# Designing a Minibinder Against the HigB Toxin

The target was the mRNA interferase toxin of the HigB-HigA toxin-antitoxin system from Gammaproteobacteria.

Target sequence: MHVIAKEAFERAIRQFPHDKTALLATYRALKESEYPTPETLKQTFASLDNFRFRHKWWVINIGGNNLRLIAYINFVNKRVFVKHIVTHTEYDKLNAYYRRHAQ

Starting binder sequence: NYTDEDLRVMRLFIARTREQNAFYSALIRALEAGSAEGESERVAAMYEAFQASGESNAEMIAELAEIIADNNVVISSLERLIEEELRRRAQQ

Modelled complex:
Amino acid sequence: MHVIAKEAFERAIRQFPHDKTALLATYRALKESEYPTPETLKQTFASLDNFRFRHKWWVINIGGNNLRLIAYINFVNKRVFVKHIVTHTEYDKLNAYYRRHAQ
Amino acid sequence: NYTDEDLRVMRLFIARTREQNAFYSALIRALEAGSAEGESERVAAMYEAFQASGESNAEMIAELAEIIADNNVVISSLERLIEEELRRRAQQ
Repeated sequence: MHVIAKEAFERAIRQFPHDKTALLATYRALKESEYPTPETLKQTFASLDNFRFRHKWWVINIGGNNLRLIAYINFVNKRVFVKHIVTHTEYDKLNAYYRRHAQ
Repeated sequence: NYTDEDLRVMRLFIARTREQNAFYSALIRALEAGSAEGESERVAAMYEAFQASGESNAEMIAELAEIIADNNVVISSLERLIEEELRRRAQQ
């Protein structure tokens, strides 16, 4: 997939140095393979889930339960736009905020 | 009710999302112009990677514009939550 952009992972590694190996592995798996459907991506990333109130937003766990990748994913054009790489706690807050203002 | 930590997290997400929109807007400008001249090194690197892939500029522009629009909805939603909480605190 074309990952937009690598700098989001580089920033996350600086912010979460204990998760560096998991962050690099996730970036590599997204960059170096093509995933034509959510089902094919879920075979590599079992934690893949749809962000309930934003049908184009996807969530992947990084480092077990430590981090969440939130991305806009175009499976047809094979592009991954990184929105956030955050802690599990920050993800739960973000999910609650967006749920309250779902339109 | 939102805590001070909630407000800090909301403001952080707004700032991050605005940074993303600025990057995507600059990439759109480069794609429309057919050149990243005058843009940051980060924008130029992404523009060149996209050109090397042979992907359609028009399709990339349309996708970036959709993401910016979605991001603006997110920013507005979080700004409303912050404003509501500050009003709530001012009434105490």

All structures and outcomes here came from computational prediction, and none was measured in an experiment.

## 1. D6W and E63W

The D6W/E63W variant looked, in prediction, like a far worse binder than the starting design, which remained the template for further substitutions. Binder Asp6, in helix 1, had formed a salt bridge with target Lys93 and hydrogen bonds with Tyr97. Binder Glu63, in helix 3, had paired with target Arg79 and hydrogen-bonded to Asn74. Bulky, uncharged tryptophan cannot replace either salt bridge, a plausible cause, although the variant could not be placed reliably on the target.

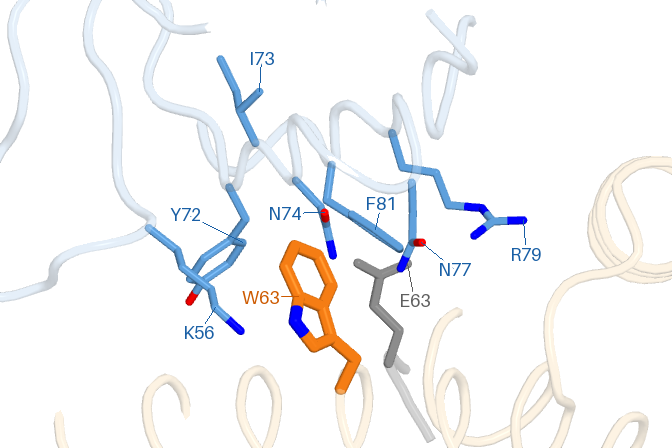
E63W near target Tyr72, Asn74, Arg79 and Phe81, with the old side chain gray, the new one orange and target residues blue. Only one of the repeated predictions is pictured each time, with dashes for its possible hydrogen bonds; the text goes by what most predictions agree on, which may be fewer bonds.

## 2. R16P and T17I

R16P with T17I greatly weakened predicted binding, and the pair was dropped. In binder helix 1, Arg16 had sat near the like charge of target Arg11, while binder Thr17 only grazed target His84. No dependable model of the new complex emerged. Proline lacks the backbone amide hydrogen that a helix needs, so distortion may have outweighed any relief of repulsion.

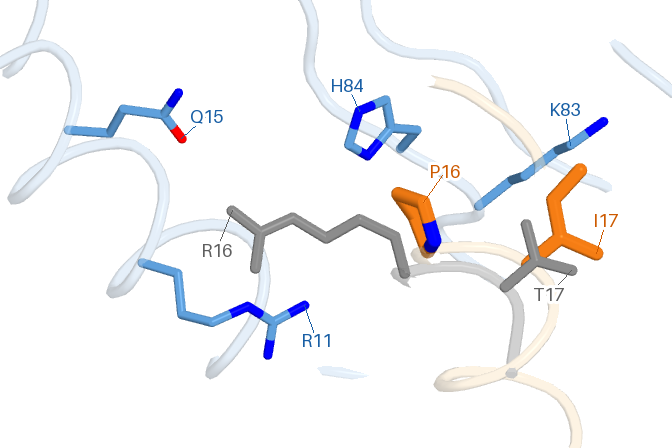
R16P and T17I with target Arg11, Gln15, Lys83 and His84.

## 3. F13R and E63L

F13R and E63L, placed in the template, shifted modelled binding very unfavorably and were not kept. Binder Phe13 had rested against target His84, Val86, Glu90 and Leu94. Arginine put a charge in place of this aromatic ring, while leucine removed the binder carboxylate that paired with target Arg79. Either loss could have been responsible, and the binder's new position was uncertain.

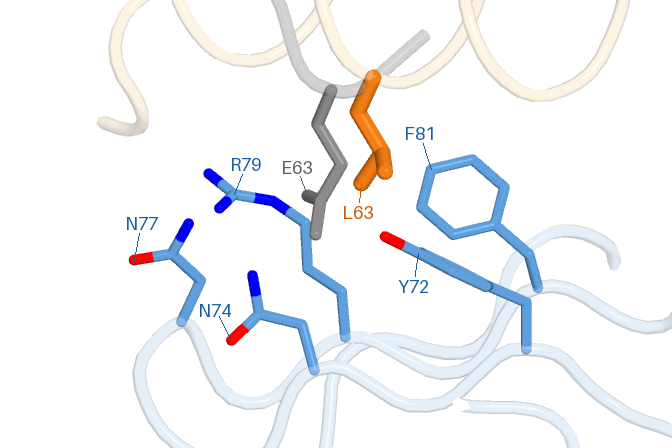
E63L among target Tyr72, Asn74, Arg79 and Phe81.

## 4. R8K and F50Q

The R8K/F50Q variant looked like neither a better nor a worse predicted binder, so the template stood. Binder Arg8 and Phe50 had only brushed target Glu90 and His2, respectively. The new Lys8 made no lasting contact, while Gln50, in helix 2, hydrogen-bonded to target Arg79. Packing lost elsewhere, including that of binder Phe13 on target His84, may have offset this bond.

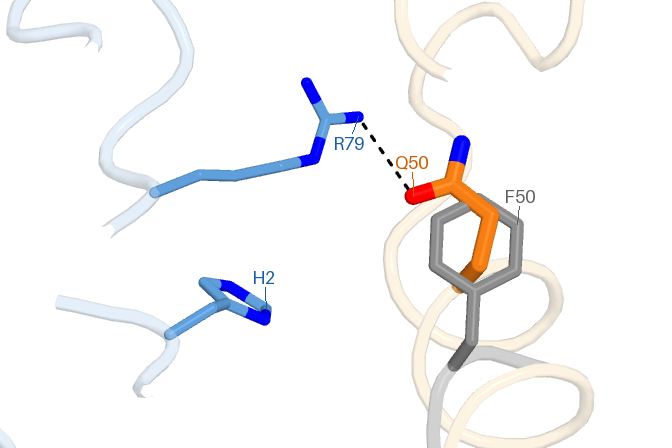
F50Q with target His2 and Arg79.

## 5. R8A and L78E

R8A with L78E sharply weakened computed binding and was discarded. Binder Ala8 had no stable partner. Binder Leu78, in helix 3, had lain against target Tyr97 and Tyr98; glutamate kept the first contact and added a salt bridge to target Arg100. However, binder Tyr2 lost its packing on target Tyr97, and binder Asp6 its bridge to target Lys93. The new ion pair apparently could not pay for the disturbance around it.

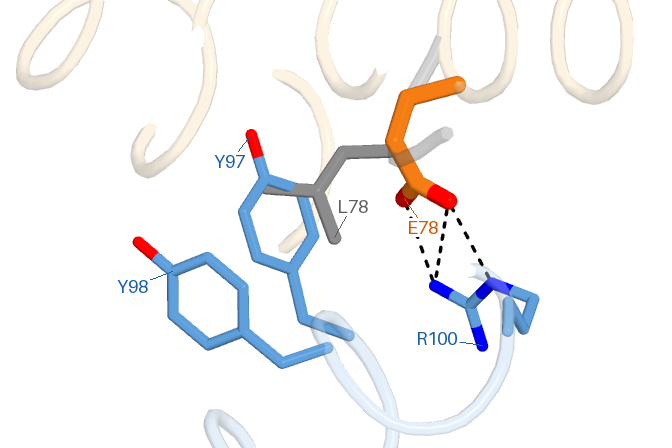
L78E beside target Tyr97, Tyr98 and Arg100.

## 6. Q20S and F23N

Introducing Q20S and F23N shifted predicted binding unfavorably, and the template was retained. In helix 1, binder Gln20 had hydrogen-bonded to the backbone of target Val82 and Lys83, and binder Phe23 had covered target Ala5. The variant docked differently, with Ser20 skimming target Glu7 and Arg11 and binder Asn23 holding no consistent contact. The smaller polar side chains probably lacked the reach and nonpolar surface to maintain the original arrangement.

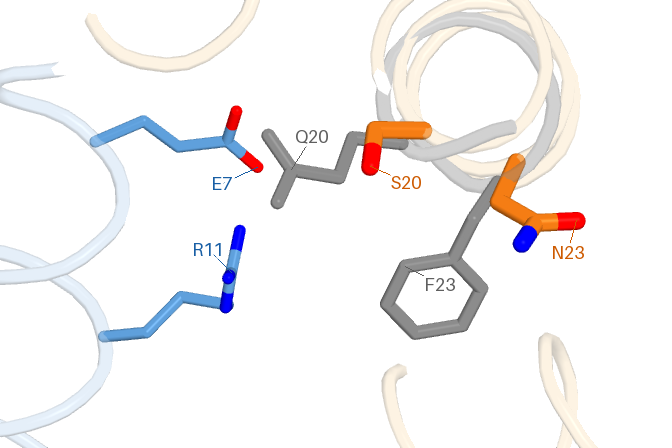
Q20S and F23N near target Glu7 and Arg11, with the old binder superimposed on the new pose.

## 7. V73I and L78M

The V73I/L78M variant looked like a worse binder than the template in the model and was set aside. Binder Val73 had scarcely reached target Arg54, and isoleucine found no regular partner. Binder Met78 touched target Tyr97 but no longer Tyr98, and binder Asp6 lost part of its hold on target Tyr97. The resemblance to L78E suggested that leucine's branched shape suited this site, although neither substitution was tested alone.

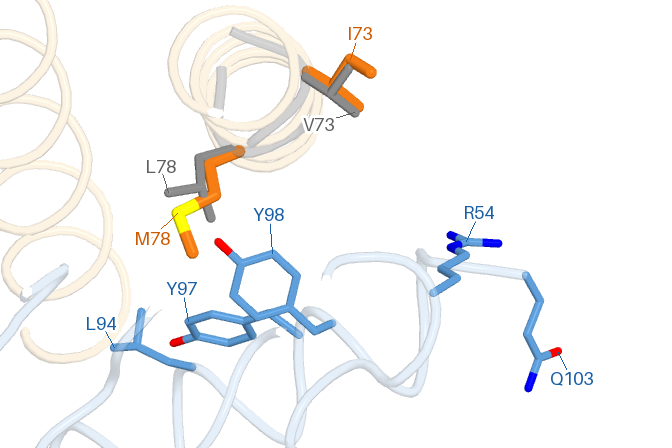
L78M and V73I with target Arg54, Tyr97 and Tyr98.

## 8. E55I and L78E

E55I with L78E was predicted to weaken binding severely, and neither was carried forward. Isoleucine removed the charge through which binder Glu55, in a loop, paired with target Arg79. Glutamate again replaced the binder leucine facing target Tyr97 and Tyr98. Both changes plausibly mismatched their surroundings, but the complex was too uncertain to reveal new contacts.

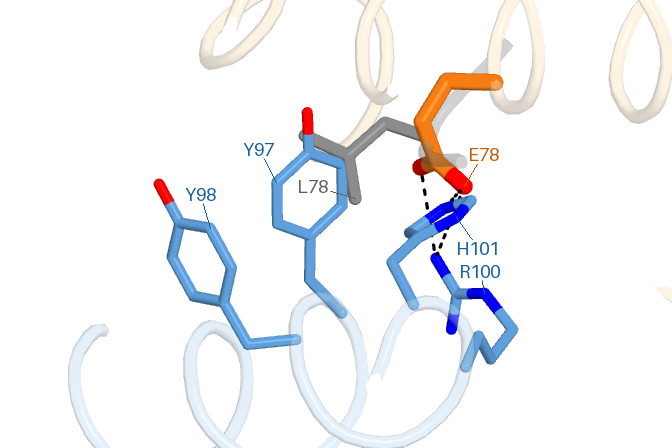
L78E with target Tyr97, Tyr98, Arg100 and His101.

## 9. M60F and S77I

M60F and S77I, placed in helix 3 of the template, shifted predicted binding favorably, and this variant became the template. Binder Met60 had packed against target Arg79, whereas phenylalanine also reached target Ile4 and Phe81. Binder Ile77 kept serine's contact with target His101 and added Tyr98. Both substitutions presumably buried more nonpolar surface, but their contributions could not be separated.

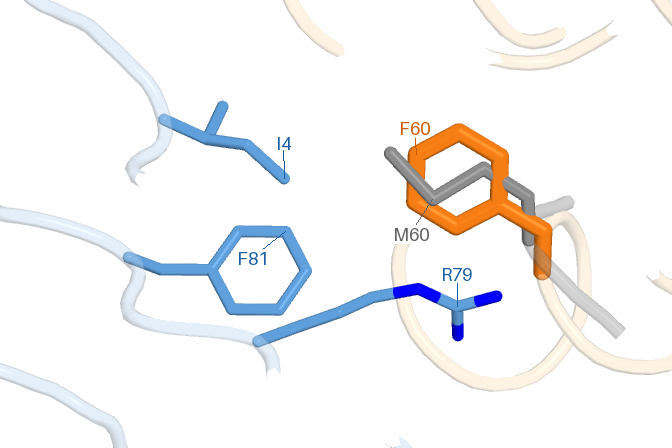
M60F against target Ile4, Arg79 and Phe81.

## 10. E63I and E66F

The E63I/E66F variant looked like a far worse predicted binder than the new template and was rejected. It gave up the polar bonds of binder Glu63 to target Asn74 and Arg79, and of binder Glu66 to target Lys56 and Tyr72. The binder settled differently, with its Ile63 on target Lys93 and Leu94 and its Phe66 on target Val86 and Glu90. The glutamates may therefore have helped specify where helix 3 docked.

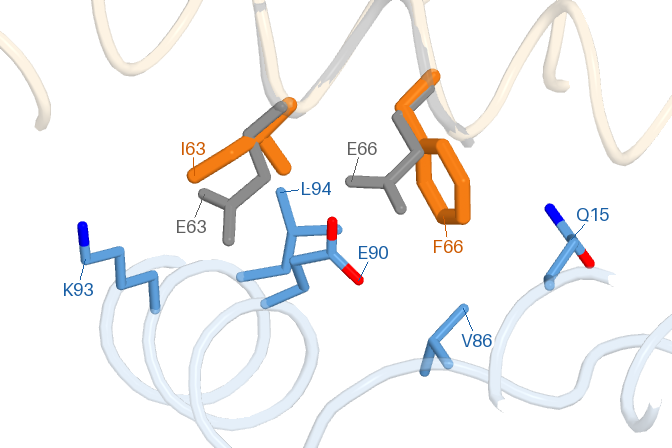
E63I and E66F near target Val86, Glu90, Lys93 and Leu94, with the old binder overlaid on the new pose.

## 11. Q20L and A49E

Q20L with A49E strengthened computed binding, and both entered the template. Binder Leu20 gave up glutamine's hydrogen bonds to the target backbone but still lay against target Lys83, whose long aliphatic stem can accept a nonpolar neighbor. In helix 2, where Ala49 had lacked a steady partner, binder Glu49 met target His2 and formed a salt bridge with Lys31. Either substitution could have supplied the gain, but the hydrogen bonds of binder Gln20 appeared dispensable here.

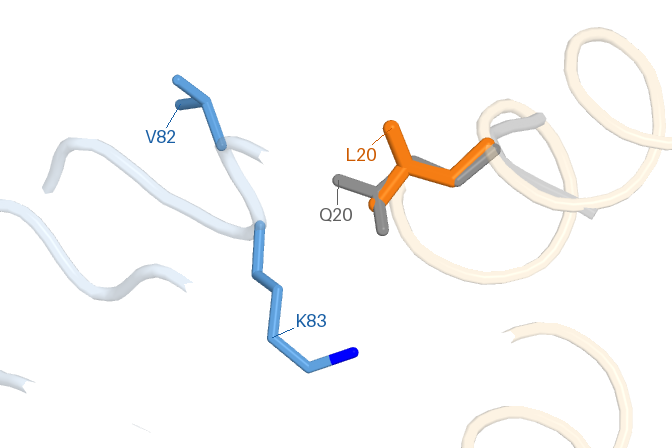
Q20L beside target Val82 and Lys83.

## 12. E19Q and Y24N

Adding E19Q and Y24N to the template caused a large unfavorable shift in modelled binding, so both were abandoned. In helix 1, binder Glu19 had paired with target Arg11, and binder Tyr24 had leaned on target Phe81. Neither replacement maintained contact with the target. Glutamine preserves size but not charge, and asparagine lacks an aromatic ring, so either loss may have mattered.

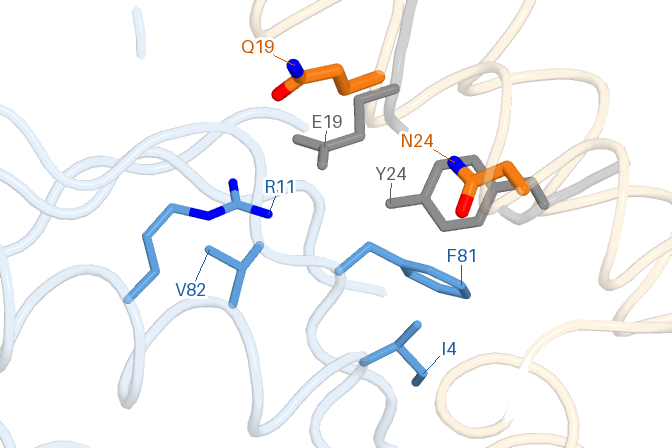
Y24N and E19Q with target Ile4, Arg11, Phe81 and Val82.

## 13. V9L and M10L

The V9L/M10L variant looked like a better binder in prediction and replaced the template. In helix 1, binder Leu9 retained valine's contact with target Lys93 and extended to Glu90, while binder Leu10 met target Tyr97 as methionine had. Nearby, binder Phe13 exchanged target Val86 for Tyr97. Leucine is longer than valine and more favorable in a helix, which may have helped, although the gain belonged to the pair.

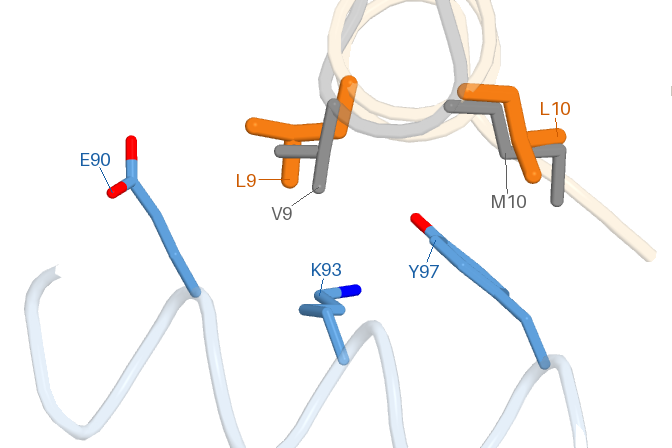
V9L and M10L with target Glu90, Lys93 and Tyr97.

## 14. A45R and I67V

A45R with I67V left predicted binding essentially unchanged, and the template was kept. Binder position 45, in helix 2, had no persistent target contact with either side chain. In helix 3, binder Val67 touched target Tyr72 and Phe81 just as isoleucine had. Binder Asp70 gained a salt bridge to target Lys83 while binder Phe60 lost target Ile4, among changes that may have balanced out.

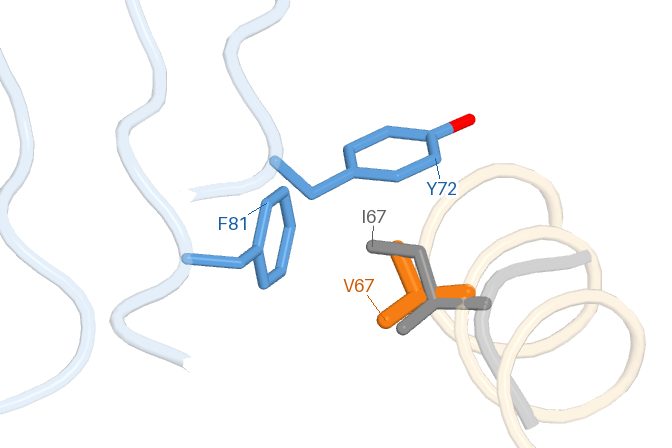
I67V against target Tyr72 and Phe81.

## 15. S53E and I67V

S53E and I67V, placed in the template, left computed binding about where it was and were not adopted. Binder Glu53, in helix 2, lay against target His2, which serine had only grazed. Binder Val67 again preserved the contacts with target Tyr72 and Phe81. Together with the previous variant, this suggested that position 67 tolerated either branched hydrophobic side chain.

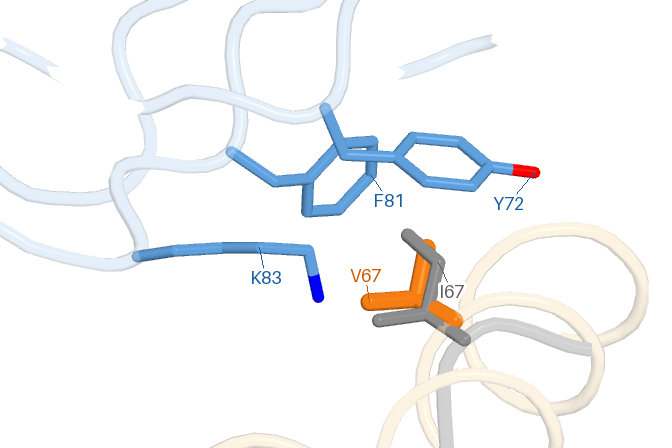
I67V with target Tyr72, Phe81 and Lys83.

## 16. M46E and E55Y

The M46E/E55Y variant looked neither better nor worse in predicted binding, and the template stayed. Binder Glu46 kept methionine's contact with target Ile4 and added a hydrogen bond to His2. Binder Tyr55 rested on target Asn77, surrendering glutamate's bonds to target His2 and Arg79. The histidine thus changed partners, which may have compensated in part.

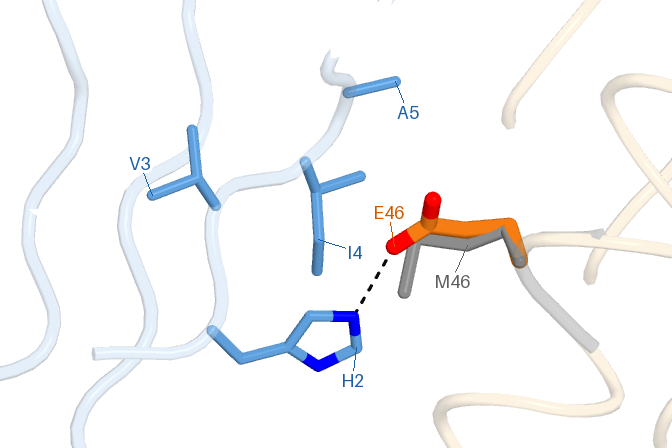
M46E beside target His2, Val3, Ile4 and Ala5.

## The final design and the target's preferences

The best design was variant 13, carrying V9L, M10L, Q20L, A49E, M60F and S77I. It was predicted, with a confidently modelled interface, to bind far better than the starting design.

Final binder sequence: NYTDEDLRLLRLFIARTRELNAFYSALIRALEAGSAEGESERVAAMYEEFQASGESNAEFIAELAEIIADNNVVISILERLIEEELRRRAQQ

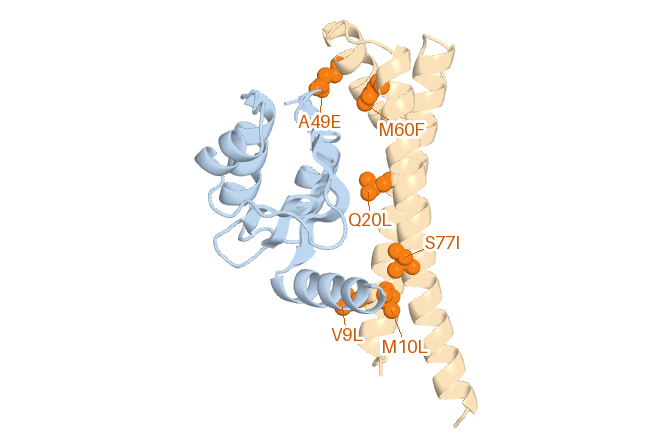
The whole final complex, with the target pale blue, the binder pale orange and side chains that differ from the start as orange spheres.

The predictions favored ample hydrophobic side chains over two target surfaces. On the target's strands, Ile4, Tyr72, Phe81 and Lys83 were covered by binder Leu20, Tyr24, Phe60 and Ile67, with valine tolerated at 67. On the target's helix from Glu90 to His101, the packing came largely from binder Tyr2, Leu9, Leu10, Phe13 and Ile77. Because substitutions came in pairs, these individual preferences remained inferences.

Around that packing, the models favored acidic binder residues facing basic target residues: Asp6 to Lys93, Glu19 to Arg11, Glu49 to Lys31, Glu63 to Arg79, Glu66 to Lys56 and Asp70 to Arg54. Every variant that replaced binder Glu63 fared far worse, whereas Glu55 was replaceable in one pairing.

The predictions argued against proline within binder helix 1, trading the aromatic rings at 13, 23 or 24 for polar or charged groups, hydrophobic replacements at 6, 63 or 66, and glutamate or methionine at 78. An extra polar bond did not guarantee a gain. The favored variants extended the packing while keeping most of the charge pairs around it.